The target, a DUF2218 domain-containing protein from Moraxellaceae: MSVSTLQLSTEDAARIIKRLANHWRHKMTVSEQPQGTVFEFSPTATATLASDENTLKATLVIADEDADSAHEQQLKLQQVILSHINRMAGVDFDAQWQN

The starting nanobody: QWQLVESGGGLVQAGGSLRLSCTASGFSSGPLLTAWYRQTAGNEREWVAFIIGETPLNYAKSVKGRFTISRDNAKNTVYLQMNSLKPEDTAVYYCATFDIFRTPPPKFHWGQGTPVTVSS

Here is the predicted structure of the unmutated complex.
């Protein structure tokens, strides 16, 4: 199992998350919950995105017993999530995932 | 400040069922990742099941099909329904959670544990 987090400074987090939800709801289960939006990328990979006034926060969980598989999924999805955040925002954030 | 309390453990015959509860208080932010772990004597804690919000993520192979994780948001409580219990399920069961808004990197907050004994 792996857990990693990402935090970005932006006042635009809610709009970015809404655009991601609209984009990805055609490809995966997207659930809007009171504390954040849950993206089910696969049976083992789930991301939760949340916003406040000044930040976008993301948590990626890979619930896979195979450590090598979990690591590969983590690296791939970290890149996918950040690249889509950048595209939806129209800027490239200078942020790195914390593992 | 915030606390995790496990309950529902006890002694049960093989083939029986138990429902464990993990109630959190003091949390004020985003969807909580909650996990059940268990620890048998002389071993490290092992992963059992994960849930985010109301969405179950996955189960360990040894419990898949027998255990079900769920969440009641109104009570801020995560459940582990354990059916068809086996003696090898005997362990201390712990819930663990973290708040997505914590920085720096997330740390699990652990409960005190609830012991489960499955007799043959």
């Amino acid at each position: 199992m792996s857990v990693s987090t990402l935090q970005l400074s932006t006042e635009d987090a809610a709009r970015i998350i809404k655009r991601l939800a609209n984009h990805w709801r055609h490809k995966m289960t997207v659930s809007e919950q009171p504390q954040g939006t849950v993206f089910e990328f696969s049976p083992t990979a789930t991301a939760t995105l949340a916003s406040d006034e000044n930040t976008l926060k993301a948590t990626l969980v890979i619930a896979d017993e195979d450590a090598d598989s979990a690591h590969e999924q983590q690296l791939k999805l970290q890149q996918v999530i950040l690249s889509h955040i950048n595209r939806m925002a129209g800027v490239d954030f200078d942020a790195q995932w914390q593992n | 400040q915030w606390q995790l309390v496990e309950s529902g453990g006890g002694l049960v015959q093989a083939g029986g069922s138990l429902r464990l509860s993990c109630t959190a208080s003091g949390f004020s932010s985003g969807p909580l990742l909650t996990a059940w772990y268990r620890q048998t004597a002389g071993n490290e804690r092992e992963w059992v099941a994960f849930i985010i919000g109301e969405t179950p993520l996955n189960y360990a192979k040894s419990v898949k099909g027998r255990f079900t994780i769920s969440r009641d948001n109104a009570k801020n409580t995560v459940y582990l329904q354990m059916n068809s219990l086996k003696p090898e399920d005997t362990a201390v069961y712990y819930c663990a959670t973290f708040d997505i808004f914590r920085t720096p990197p997330p740390k699990f907050h652990w409960g005190q544990g609830t012991p489960v004994t499955v007799s043959s």

The site was mostly a β-sheet face, where the target's V3 and V61 lay among T5, T46, T48 and T59, bordered by loop residues such as M1, Q35 and A63. The binder covered it with all three CDRs and part of its framework. Numbering runs sequentially along each chain and follows no antibody scheme.

Every complex here was a computed model, and every outcome a prediction rather than a measurement. At each step a script mutated the incumbent, the best design up to that point.

## Step 1: F101R

F101, in CDR3, rested against the target's A50 and K57. With F101R, predicted affinity diminished relative to the incumbent, and the mutation was dropped. No reliable pose emerged, but replacing a ring with a positive charge beside a lysine plausibly traded packing for repulsion.

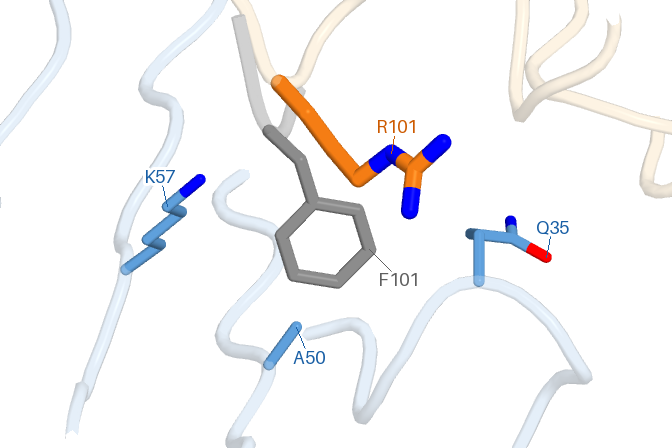
F101R near target Q35, A50 and K57, with the old side chain gray, the new one orange and target residues blue. Only one of the repeated predictions is pictured each time, with dashes for its possible hydrogen bonds; the text follows the consensus of the predictions, so the two can differ.

## Step 2: P31Y and T103S

P31 in CDR1 lay against the target's Q35, while T103 in CDR3 grazed its Q7. The pair was predicted to be affinity-reducing and was discarded. The variant could not be placed with confidence, so no contact explained the loss, and either mutation could have caused it.

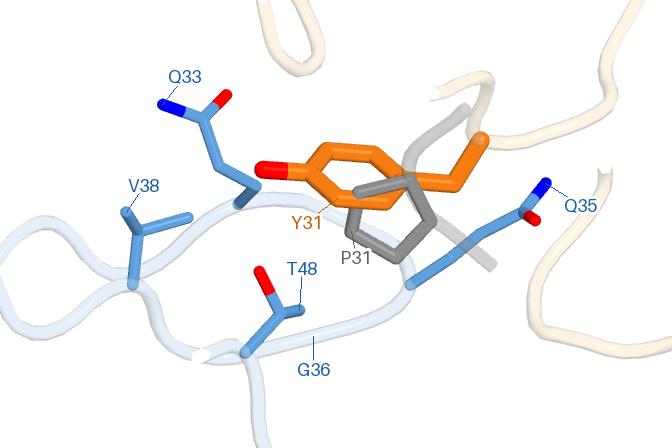
P31Y with target Q33, Q35, G36, V38 and T48.

## Step 3: P31S and L33V

Both mutations fell in CDR1, where P31 met the target's Q35 and L33 its V61. Modeling suggested that the binder lost a great deal of affinity, and the starting design stayed. The pose was uncertain. Valine may have fallen short of V61, or serine may have loosened a loop that proline had braced.

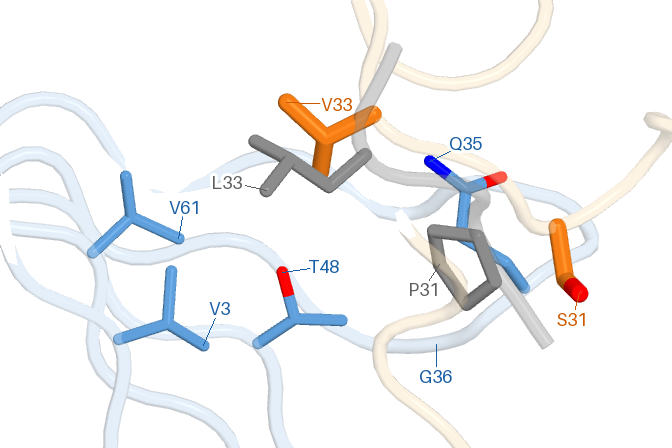
L33V and P31S with target V3, Q35, G36, T48 and V61.

## Step 4: G53S and E54N

In CDR2, G53 brushed the target's Q33, and E54 had no lasting partner. With both mutations applied, binding was expected to persist about unchanged, so neither was kept. S53 leaned on Q33 and hydrogen-bonded to it, while N54 stayed free. The binder's F98 gained target T5, but its T55 left target E40. An exposed hydrogen bond competes with water, which may explain why this one bought so little.

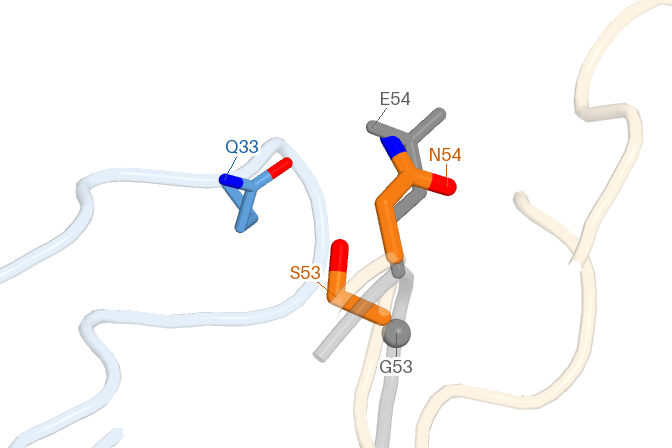
G53S and E54N with target Q33.

## Step 5: P31Y and P105T

Two prolines were replaced: P31, against the target's Q35, and P105 in CDR3, against its Q98. The modeled interface was likely better than the incumbent's, and both mutations were carried forward. Y31 and T105 only skimmed those same partners, but the binder's W47, L57 and F98 picked up target M1, T44 and T5, respectively. Perhaps freer loops let the whole face settle. Since P31Y had fared worse alongside T103S, tyrosine alone could not be credited.

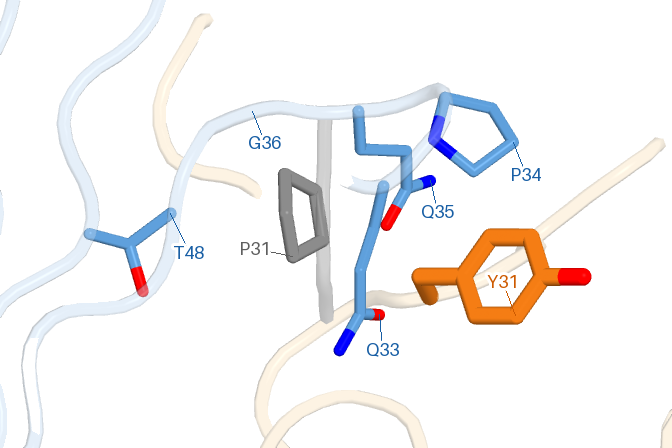
P31Y with target Q33, P34, Q35, G36 and T48.

## Step 6: F50W

F50, in CDR2, sat against the target's M1 and V61. With F50W, predicted affinity fell far below that of the incumbent, which stayed. There was no trustworthy pose, and the simplest inference was that the larger indole did not fit.

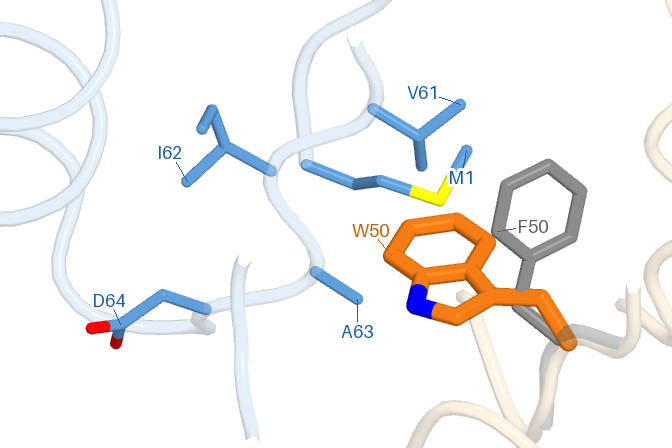
F50W laid onto the earlier design's pose, with target M1, V61, I62, A63 and D64.

## Step 7: I52Y

I52, also in CDR2, nestled among the target's V38, T46 and V61. I52Y was computed to be strongly affinity-reducing and was rejected. The model found no convincing placement. Those three β-branched residues probably offered room for a compact aliphatic group, but not for a long ring with a polar tip.

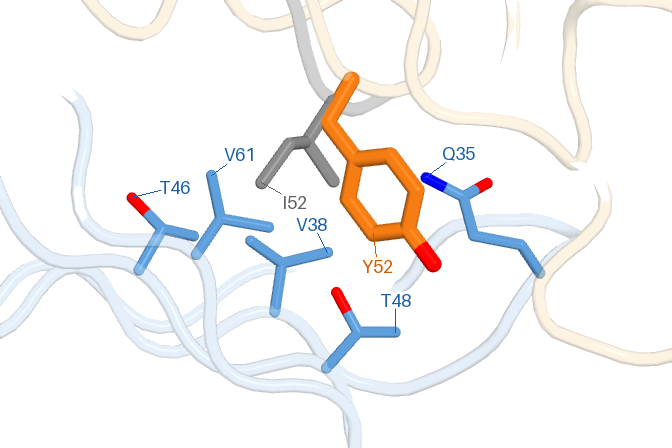
I52Y with target Q35, V38, T46, T48 and V61.

## Step 8: L32H

L32, in CDR1, made glancing contact with the target's Q35. Upon L32H, modeling suggested, the binder lost affinity, so leucine stayed. Histidine found no steady partner. The binder's Y31 reached target Q33 and its N58 bonded to the backbone of target P43, but I52 came off target V38 and T46, and L57 off target T44. The cost seemed to lie in that disturbed CDR2 packing.

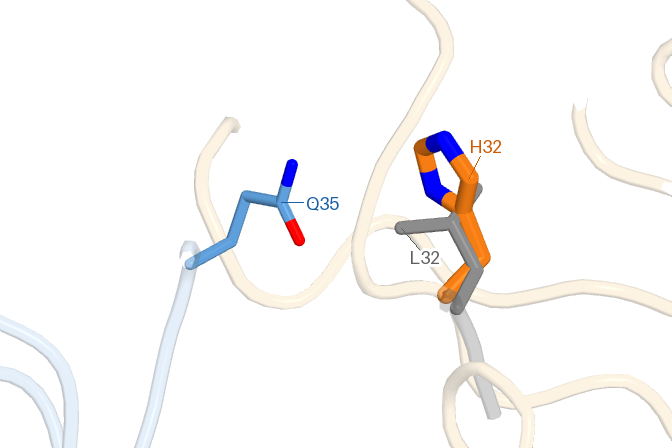
L32H with target Q35.

## Step 9: G53T and P56V

In CDR2, G53 just reached the target's Q33, and P56 held no stable contact. With these mutations applied, binding was expected to strengthen, and the variant became the incumbent. T53 now pressed on Q33, and V56 on target E40 and T46. The backbone of binder I100 bonded to target K57, although W47 lost target A63 and E65, and I52 lost target V38. Small branched side chains apparently put two nearly idle positions to work, though their shares could not be separated.

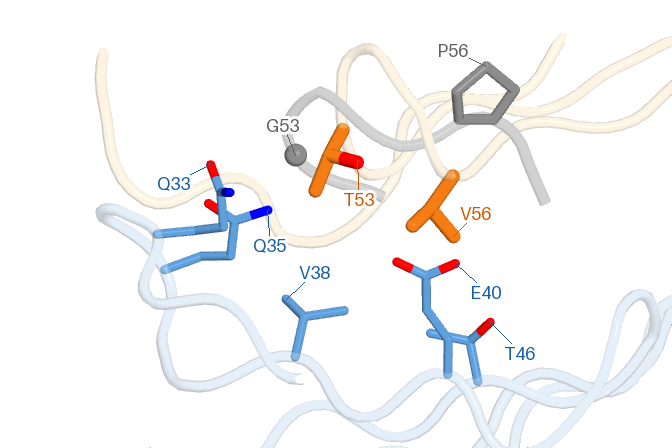
P56V and G53T with target Q33, Q35, V38, E40 and T46.

## Step 10: L32T and I52S

L32 grazed the target's Q35, while I52 bonded to Q35 through its backbone and covered target T46 and V61. The predicted interface was likely worse than the incumbent's, and the pair was dropped. T32 held nothing, and S52 kept only a faint touch on Q35. The binder's W47 regained target A63 and E65, but that probably could not repay the loss of isoleucine's nonpolar surface.

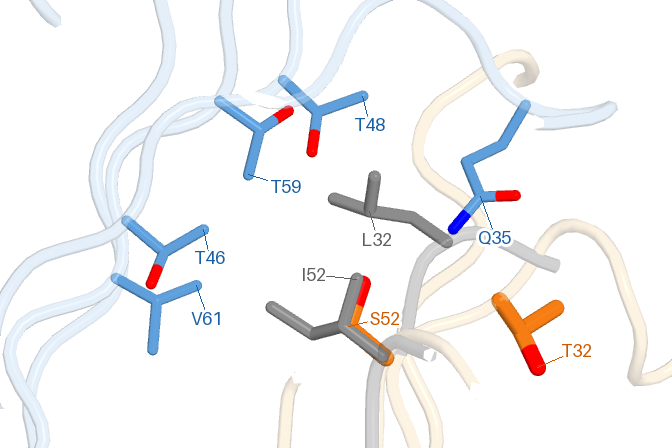
I52S and L32T with target Q35, T46, T48, T59 and V61.

## Step 11: I100R and T105H

In CDR3, I100 met the target's K57 through packing and a backbone hydrogen bond, while T105 had no regular partner. Predicted affinity was roughly retained, and the incumbent stood. R100 kept the backbone bond, lay along target Q35 and bonded to its backbone; H105 brushed target Q98. The binder's F101 lost target A50, however, so gains and losses may have canceled.

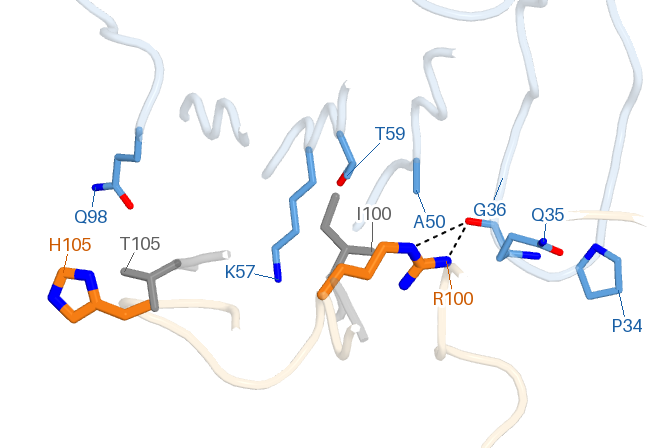
I100R and T105H with target P34, Q35, G36, A50, K57, T59 and Q98.

## Step 12: V56Q and P106L

V56 lay on the target's E40 and T46, and P106 in CDR3 on its T5. The combination was predicted to reduce affinity and was not kept. Yet Q56 retained both partners and hydrogen-bonded to T46 and the backbone of target S42, while L106 spread over target V3, T5 and N99. The binder's F50 lost target V61, but the mostly richer contacts did not explain the result. Desolvating glutamine or losing proline's rigidity may have been costly.

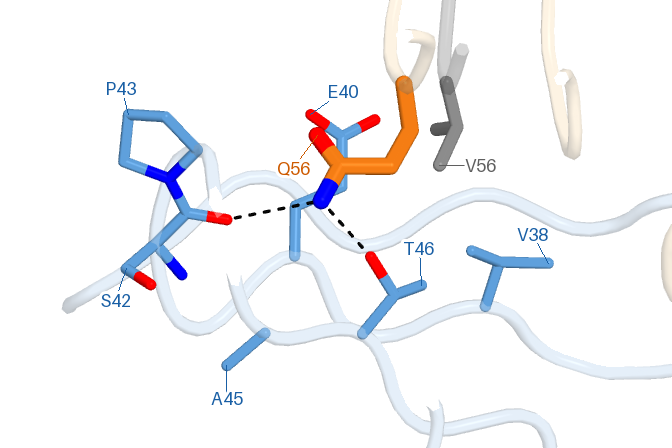
V56Q with target V38, E40, S42, P43, A45 and T46.

## Step 13: T53S and F108Y

T53 rested on the target's Q33, and F108 in CDR3 on its M1 and V3. Modeling suggested a large loss of affinity, leaving the incumbent in place. Both new residues kept the old partners, so the contacts gave no explanation. A tyrosine hydroxyl buried against nonpolar groups was one suspect, and threonine's missing methyl another.

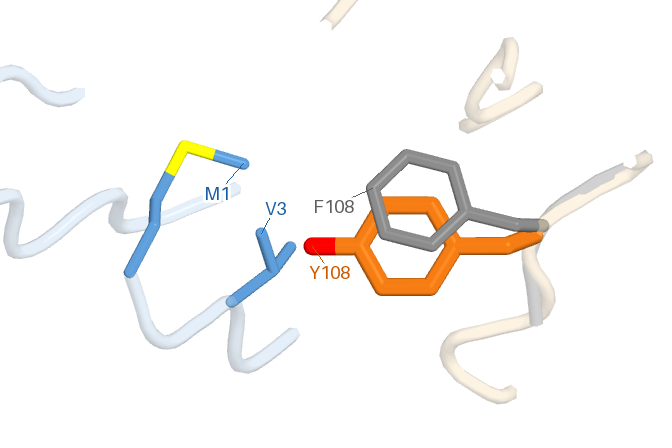
F108Y with target M1 and V3.

## Step 14: L33W and F98I

L33 by now only skimmed the target's V61, whereas F98 in CDR3 spanned its V3, T5 and T59. With both replaced, binding was expected to weaken, and the pair was set aside. W33 engaged V3 and V61, but I98 scarcely reached V3 and T5, and the binder's Y37 lost target M1. Extra bulk in CDR1 apparently could not substitute for the CDR3 ring lying across the strands.

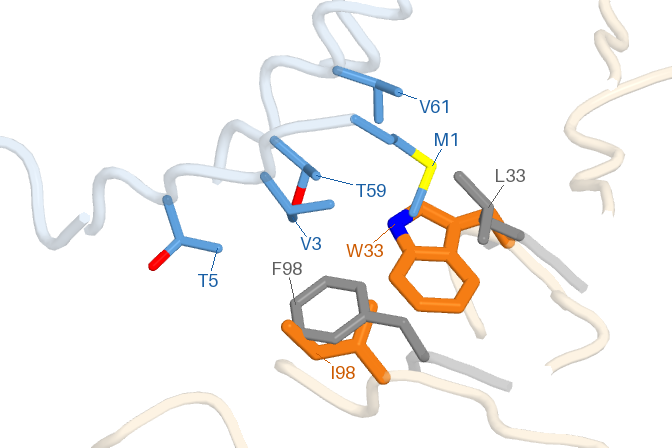
F98I and L33W with target M1, V3, T5, T59 and V61.

## Step 15: I52V and V56I

I52 covered the target's T46 and V61 and made a backbone bond to its Q35; V56 touched target E40 and T46. The computed interface was likely far worse than the incumbent's, and neither mutation survived. No dependable pose was available to explain so large an effect from such conservative changes. These neighbors on T46 may have needed a very exact fit.

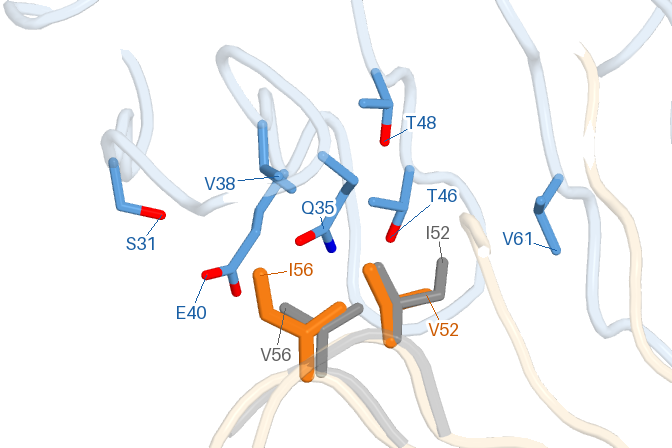
V56I and I52V with target S31, Q35, V38, E40, T46, T48 and V61.

## Step 16: F50L

F50 now contacted the target's M1, V61 and A63. With F50L, predicted affinity improved greatly, making this the incumbent. L50 touched only M1, but the binder's W47 recovered target A63 and E65, and the backbone of L32 bonded to target Q35, while I100 lost its bond to target K57. With tryptophan far worse and leucine far better, the likely reading was that bulk here hindered the neighbors from seating.

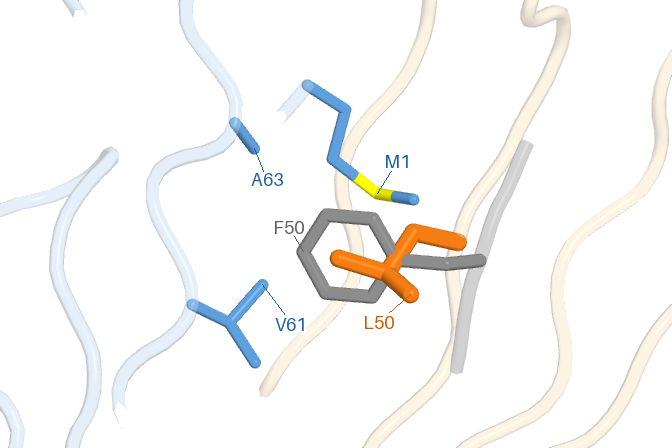
F50L with target M1, V61 and A63.

## Step 17: G30I and I100L

G30 in CDR1 had no persistent contact, and I100 lay against the target's K57 and A58. The pair was predicted to be about affinity-neutral, so the incumbent stayed. I30 reached target P34, and L100 shifted to target T48 and T59. Presumably one patch served about as well as the other, and the peripheral contact added little.

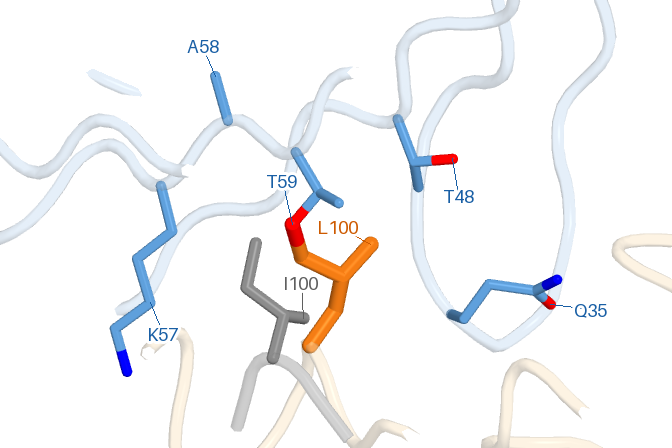
I100L with target Q35, T48, K57, A58 and T59.

## The resulting design

The best design came from step 16. It carried P31Y, F50L, G53T, P56V and P105T, had a confidently modeled interface, and was predicted to bind far better than the start.

Its sequence: QWQLVESGGGLVQAGGSLRLSCTASGFSSGYLLTAWYRQTAGNEREWVALIITETVLNYAKSVKGRFTISRDNAKNTVYLQMNSLKPEDTAVYYCATFDIFRTPTPKFHWGQGTPVTVSS

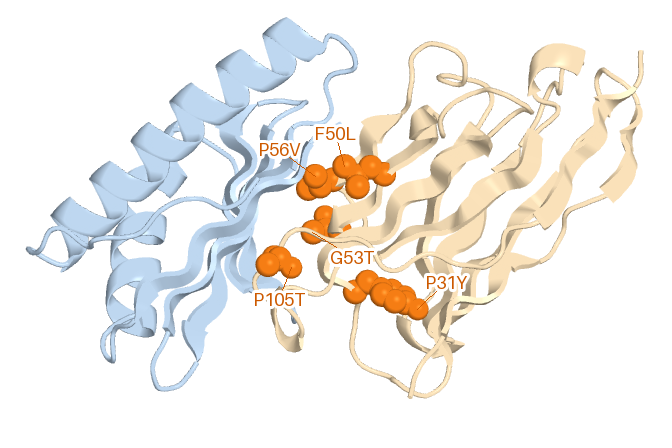
The whole final complex, with the target pale blue, the binder pale orange and side chains that differ from the start as orange spheres.

For this target, the predictions favored closely fitted, largely nonpolar packing. In the binder's CDR2, that meant leucine at 50 against target M1, isoleucine at 52 over T46 and V61, and the small branched pair T53 and V56 against Q33, V38, E40 and T46. Framework W47 covered target M1, A63 and E65, and the backbones of binder L32 and I52 held target Q35.

In CDR3, they favored keeping phenylalanines at 98, over target T5 and T59, at 101, by A50, and at 108, on M1 and V3, along with proline at 106, although only 101 was tested alone. Position 100 appeared tolerant.

They disfavored aromatic bulk at binder positions 50 and 52, arginine at 101, histidine at 32, and both pairs that shortened I52. Added side-chain hydrogen bonds brought no predicted gain, whereas the largest improvement came from making one side chain smaller.